Researcher: The target is an isoprenyl transferase from Chloroflexota: MLKERLITQLPKTRIESTEFRFVPRHIGIMMDGNGRWAQARGLSRRDGHRFGTLNVRRALDACARYGIRIVTLYVFSTENWGRPRDEITGFFELLAEVIDRETENFRREGVRLIHSGSLDGIPPVLAEKVTRAVANTRANRAYTLNVAFNYGGRAEILRAVQEILRAPISADAISEELFERYLYTAGLGDMDLVIRTGGDQRLSNFFPWQAAHGVFYSTPTFWPDFDERELRRALQVYNQFWQAQNKM
The starting nanobody, numbered sequentially, is: QVQLVESGGGSVQAGGSLRLSCAASGYTDRIRKMGWFRQAPGKEREGVAALNTENGNTYYADSVKGRFTVSLDNAKNTVYLQMNSLKPEDTALYYCAALEGVFAFFGYPEDVDYWGQGTQVTVSA

This is the structural model for those sequences.
Amino acid sequence: MLKERLITQLPKTRIESTEFRFVPRHIGIMMDGNGRWAQARGLSRRDGHRFGTLNVRRALDACARYGIRIVTLYVFSTENWGRPRDEITGFFELLAEVIDRETENFRREGVRLIHSGSLDGIPPVLAEKVTRAVANTRANRAYTLNVAFNYGGRAEILRAVQEILRAPISADAISEELFERYLYTAGLGDMDLVIRTGGDQRLSNFFPWQAAHGVFYSTPTFWPDFDERELRRALQVYNQFWQAQNKM
Amino acid sequence: QVQLVESGGGSVQAGGSLRLSCAASGYTDRIRKMGWFRQAPGKEREGVAALNTENGNTYYADSVKGRFTVSLDNAKNTVYLQMNSLKPEDTALYYCAALEGVFAFFGYPEDVDYWGQGTQVTVSA
């Protein structure tokens, strides 16, 4: 028993950092500042989105290094439909390219992809790629990557209410636990830490239910520059918060 | 900095075996994948085999599946490539590669963070 427990708990490599006493189980990230990053460098907004997309792998690697295995990314909000049409189209083309390239790697590395949001209004080819990527990684358990794509938090809550009303559930049976089963994030739990790059200190409709008790960390750093150093600063804030709570 | 030192290359006849070794030194705590690429004369560099150092998952090019085995010495940051049933088309310069990203895609040379200098493998008919 003890020998088997030790065997199942020993990773094949011991590469996770032990720097922090408190490590969030689930992080949410609002990846803002791609356009401003590009503008500061004389690059196009499309270039900013491209570099920001490339930075996702670096950020996920940093999270894994600290033992963070559930990450939610704010990829495209329902409010982003207000952007110029050509910017939206170019971003969707980039997303389709990235999904094709990354799905096999995610499958092999044990990443489970989850989609939060609606596929309504999404080009059918891209919607099919998202659905297939989710299906092809469904059995994975090493990491969970939740992609908030065409996502709005208020719309998610309304969707959950509508589904409950269609089910044989009495009002007396409604609880936080039951309600959470109707959210895109069922099984993932709340976000312990929410990070926003780009300087804004607003939740912007990003998982209001799931983030209700999370530590919020805002940095002026633009998303393409977000790296392990910035993640460590967020984890320091997270640890300071929990250390203060333990003294009370 | 990470340094990769290959060894084990040489000449064999078809059907023979060779074992390549690659020792990683320096700041190796960030390496998440290690493996092998090869470049035959007049061809582009291609991925051969690799493993994820965290979970042990392995990757093989279709042309080498069943013949080549990649493995890791847990204590020494050393990756091995056991090459069996060698064919003349396996003749190439073999490069050790290391990647810092778990999520970086093996098979793309542009995702490789560190390269060895290469070791020649020659398989005669």

Modeller: Every structure and outcome here is computed rather than measured.

Researcher: What do V102N and F103I do in the binder's CDR3? Both backbones hydrogen-bond to target D61, and F103 nestles among target L60, F106, V111 and Y143.

Modeller: They are expected to hurt, so the start remains the reference. The variant cannot be placed reliably. Losing the ring or adding polarity may suit this hydrophobic patch poorly.

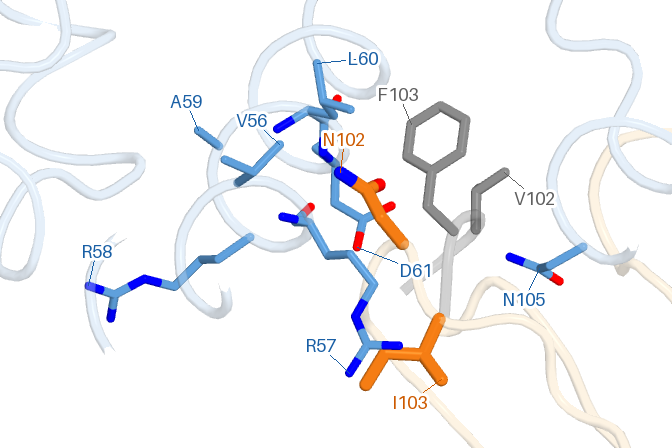
F103I and V102N overlaid on the earlier pose near target L60, D61 and N105, with old side chains gray, new ones orange and target residues blue. Here and below, any dashes link polar atoms that lie close in one sampled model; only those that persist from model to model count as bonds in the text.

Researcher: And F103N with D29N, in CDR1, where the aspartate grazes target I15?

Modeller: The modelled interface deteriorates, and its geometry is uncertain. A polar amide plausibly fits F103's greasy surroundings badly, though D29N may contribute.

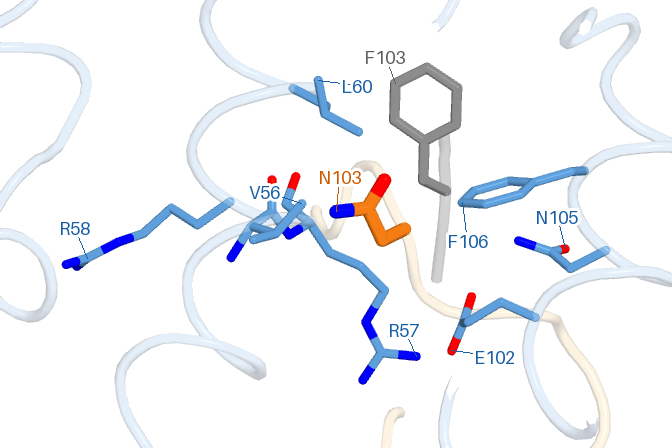
F103N overlaid on the earlier pose near target L60, N105 and F106.

Researcher: Suppose F103I comes with F105W, whose original ring rests against target N105?

Modeller: Predicted binding is essentially unchanged, and the reference stays. With no dependable pose, I can't say whether tryptophan compensates or isoleucine is simply tolerated.

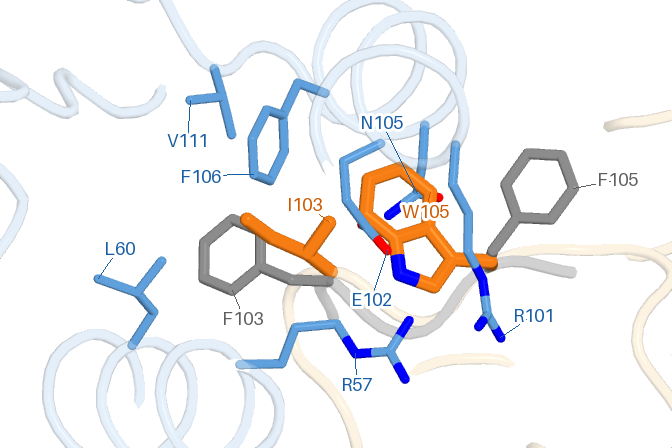
F103I and F105W overlaid on the earlier pose near target L60, N105 and F106.

Researcher: What about Y59V and L99H? In CDR2, Y59 leans on target R108 and hydrogen-bonds to target E109; L99, in CDR3, has no stable partner.

Modeller: This pair is expected to help and becomes the reference. V59 still meets R108 without the E109 bond, and H99 makes no lasting contact, so the contacts don't explain the gain.

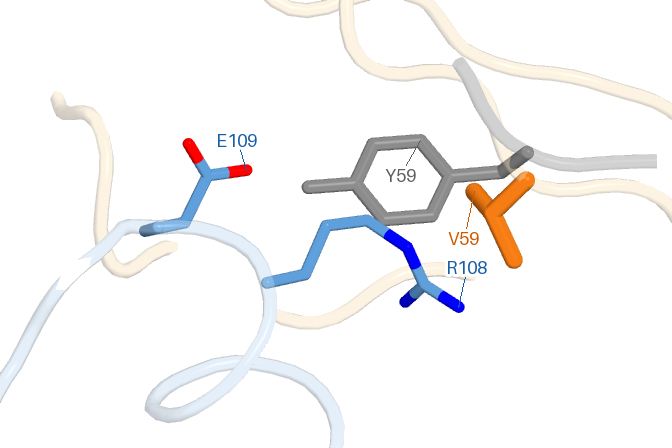
Y59V beside target R108 and E109.

Researcher: Next, T58I and Y108G? Binder T58 brushes target R108, while binder Y108 lies against target R101 and hydrogen-bonds to it.

Modeller: The modelled interface deteriorates sharply, leaving no trustworthy placement. Glycine removes both ring and hydroxyl and may loosen CDR3, but T58I could share the blame.

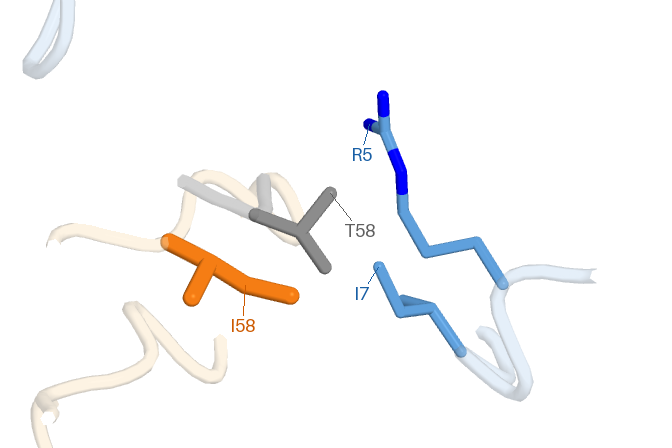
T58I with target R5 and I7.

Researcher: How do N52M and E54Q fare in CDR2? N52 contacts target E109 with a hydrogen bond, and E54 skims target P11 and I15.

Modeller: They are expected to reduce affinity greatly. The pose is unresolved, but methionine cannot donate asparagine's hydrogen bond, and glutamine gives up a negative charge near target R14. Either could matter.

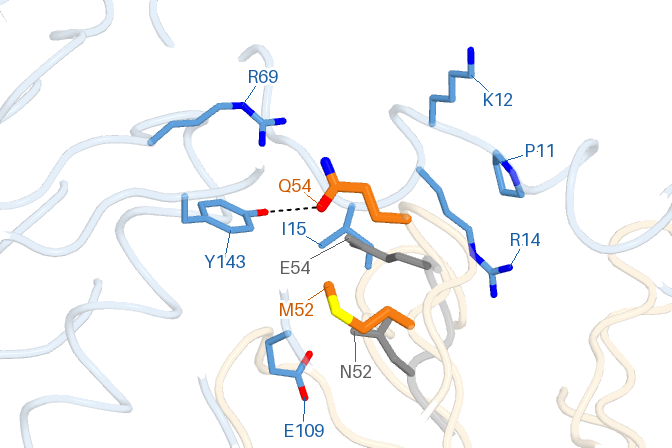
N52M and E54Q near target P11, R14, I15 and E109.

Researcher: Take R32Y and T53V. In CDR1, R32 sits close to the similarly charged target R65; T53 has no consistent contact.

Modeller: Together they are expected to hurt. Removing a repulsion might seem useful, and without a credible pose the loss is unexplained.

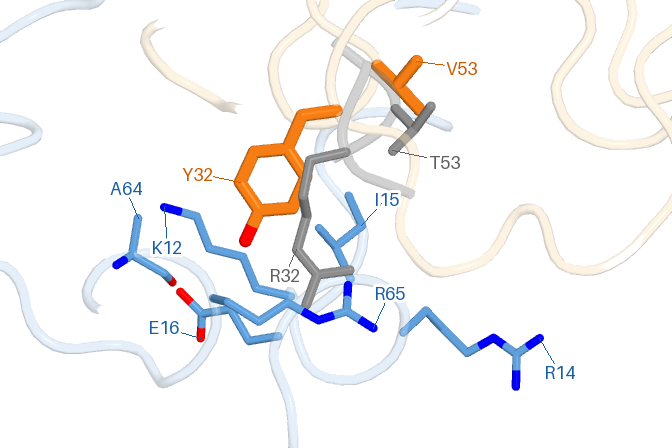
R32Y and T53V near target R14, I15 and R65.

Researcher: What of R30L with V102R? Binder R30 presses against target R65 and forms a salt bridge with target E228; V102's backbone still bonds to target D61.

Modeller: The modelled interface deteriorates, with the placement in doubt. Leucine cannot keep the bridge, and arginine at 102 may be crowded or repelled near target R14 and R65.

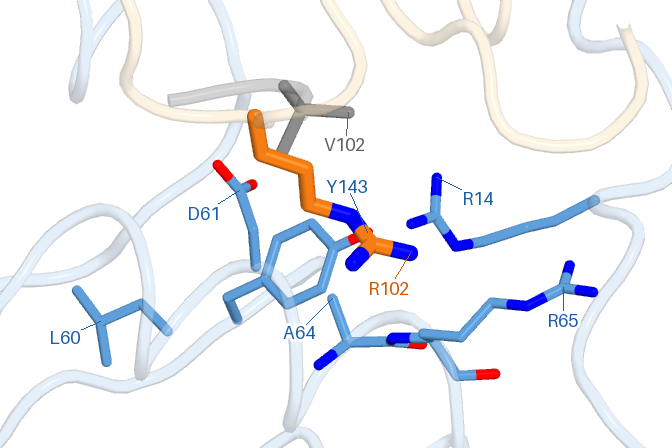
V102R overlaid on the earlier pose near target R14, D61 and R65.

Researcher: And Y108W with D111K, replacing the tyrosine at target R101 and the CDR3 aspartate that pairs with target R57?

Modeller: That is expected to hurt badly. No firm pose emerges, but lysine would turn attraction to R57 into repulsion, and tryptophan lacks tyrosine's hydroxyl.

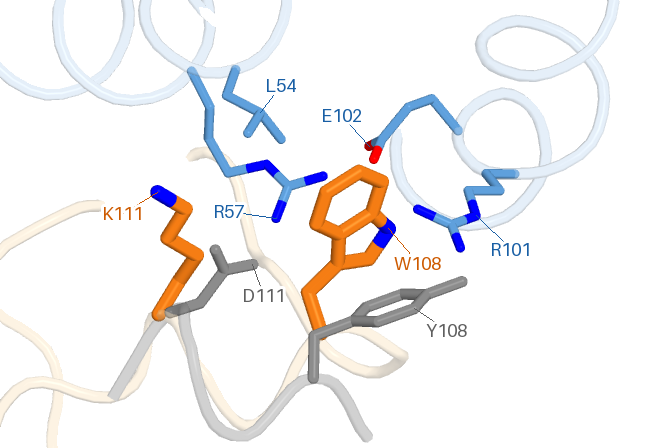
Y108W and D111K near target R57, R101 and E102.

Researcher: What if R30L accompanies D111N, changing the partners of target E228 and R57?

Modeller: This variant is expected to reduce affinity substantially, so the Y59V, L99H design remains the reference. Its arrangement is unclear, but neither neutral replacement can form a salt bridge, which probably explains the loss.

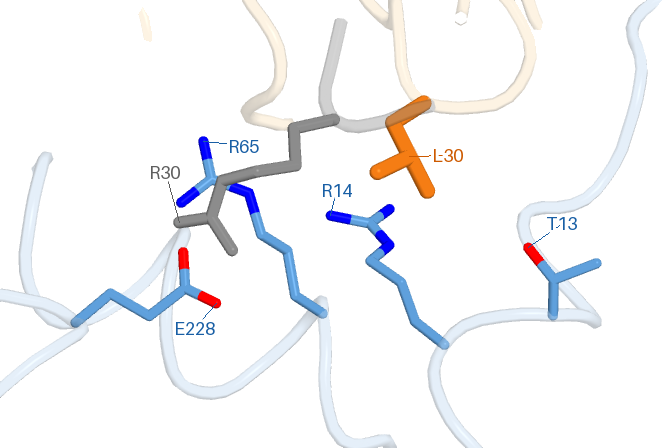
R30L near target R65 and E228.

Researcher: Now V59Y and G107D? V59 touches target R108, and G107, in CDR3, holds no steady contact.

Modeller: The modelled interface improves, and both edits carry forward. The restored Y59 still meets R108, while D107 rests on target R101 and hydrogen-bonds to target N105, plausibly a good setting for an acid. The pose also shifts. Binder R32 gains a salt bridge to target E109, D29 settles against target I15, and N55 bonds to target R108's backbone, although R30 loses target E228. Neither edit can take sole credit.

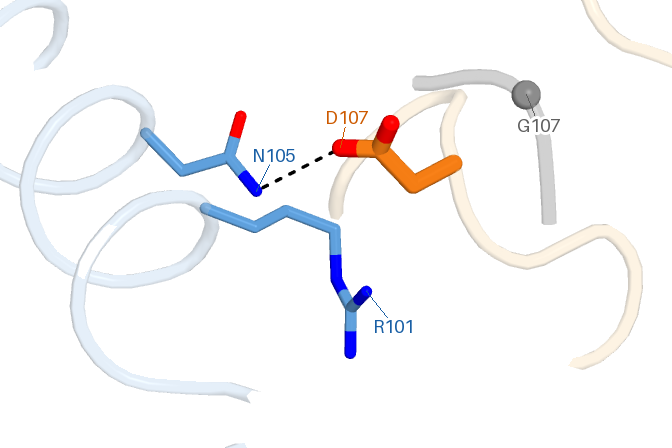
G107D beside target R101 and N105.

Researcher: How about K33T and N52P? Both original residues engage target E109, K33 by a salt bridge and N52 by a hydrogen bond.

Modeller: The pair is expected to hurt severely. I have no reliable structure, but threonine is short and uncharged, and proline donates no hydrogen bond, so E109 probably loses these partners.

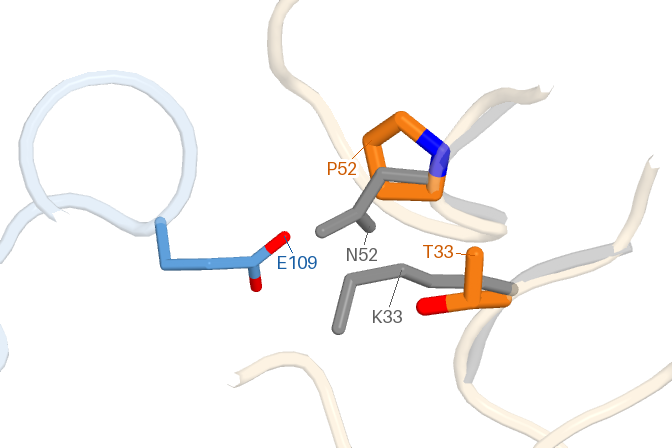
K33T and N52P overlaid on the earlier pose near target E109.

Researcher: Consider R32Y with D107G. R32 now pairs with target E109, and D107 touches target R101 and N105.

Modeller: The modelled interface deteriorates markedly, and no pose is convincing. Losing the salt bridge and the aspartate's contacts together may be too much.

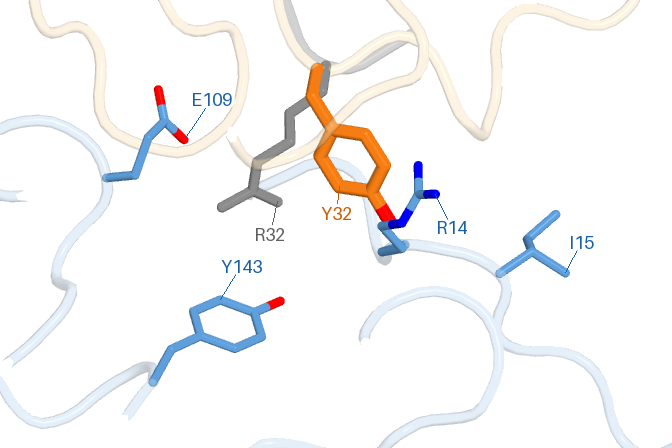
R32Y overlaid on the earlier pose near target R14, I15 and E109.

Researcher: And R32K with H99N, changing that same partner of target E109 and a histidine with no regular contact?

Modeller: They are expected to reduce affinity, so the reference holds. K32 only grazes target T13, and N99 finds no steady partner. In a shifted pose, binder R30 regains target E228, but D29 leaves target I15 and N55 loses its bond to target R108. Keeping the charge doesn't preserve the E109 bridge, perhaps because lysine's reach and geometry differ.

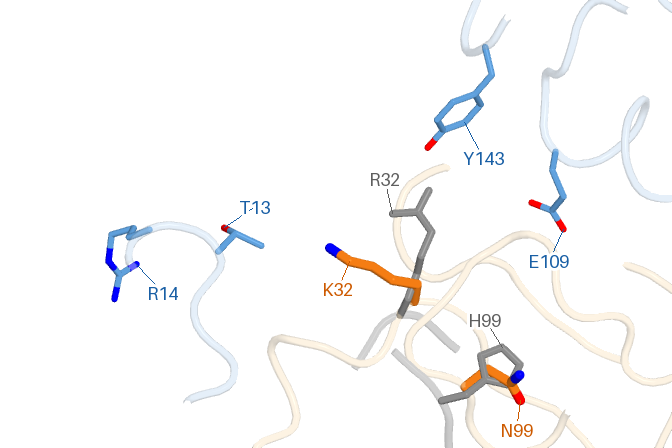
R32K and H99N with target T13, R14 and E109.

Researcher: What happens with R32Y and A104G? R32 bridges to target E109, and A104, in CDR3, lightly touches target D61.

Modeller: They are expected to enhance affinity, and both are kept. Y32 lies against target I15, a suitable hydrophobic partner, while G104 brushes target R57 and N105. The pose moves, with binder D29 trading I15 for a backbone hydrogen bond to target R14, R30 recovering target E228, and N52 losing its bond to target E109. Since R32Y fared poorly in other pairings, it may need D107 or glycine's flexibility, but its own effect is never isolated.

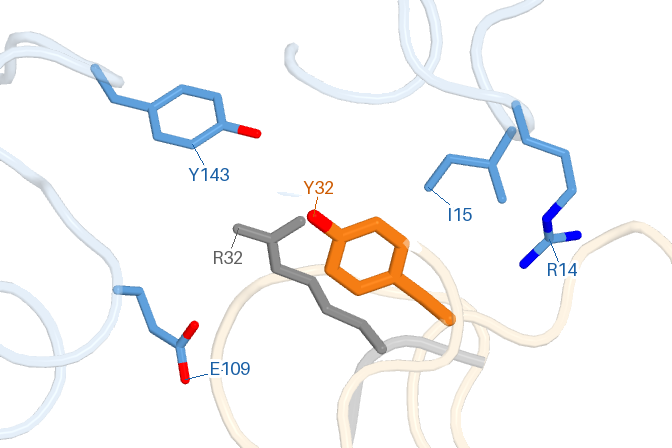
R32Y near target R14, I15, E109 and Y143.

Researcher: Which design is best overall?

Modeller: This last one, carrying R32Y, L99H, A104G and G107D. Its predicted binding is far better than the start's, with moderate confidence in the interface.
Its sequence is: QVQLVESGGGSVQAGGSLRLSCAASGYTDRIYKMGWFRQAPGKEREGVAALNTENGNTYYADSVKGRFTVSLDNAKNTVYLQMNSLKPEDTALYYCAAHEGVFGFFDYPEDVDYWGQGTQVTVSA

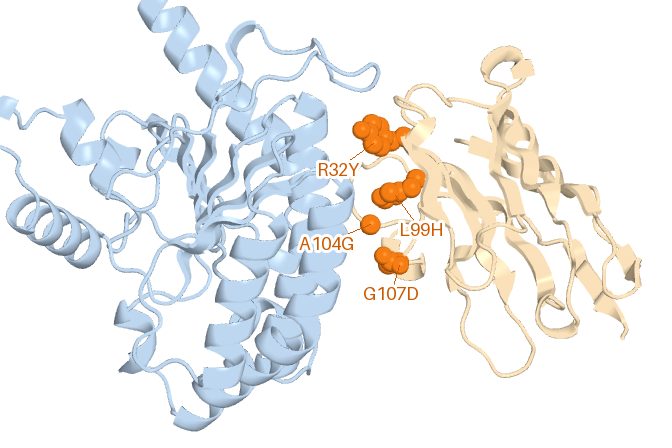
The final complex, with the target pale blue, the binder pale orange and side chains that differ from the start as orange spheres.

Researcher: What does this target want from a binder?

Modeller: The predictions favor a hydrophobic side chain at binder 103, against target L60, F106, V111 and Y143, with the backbone of 102 and 103 bonding to target D61. Phenylalanine fills that role, though isoleucine holds level alongside F105W.

Around that core, they favor complementary charges. In the final model, binder E110 and D111 pair with target R57, D107 with target R108, E54 with target R14, K33 with target E109, and R30 with target E228. Tyrosines add packing, with binder Y32 on target I15, Y59 on target R108 and E109, and Y108 against target R57, R101, E102 and N105.

They disfavor variants that put asparagine at 103, replace N52 or Y108, neutralize R30 or K33, or remove or reverse D111's charge. Because the edits come in pairs and many poses are uncertain, these preferences are inferences that may depend on the rest of the binder.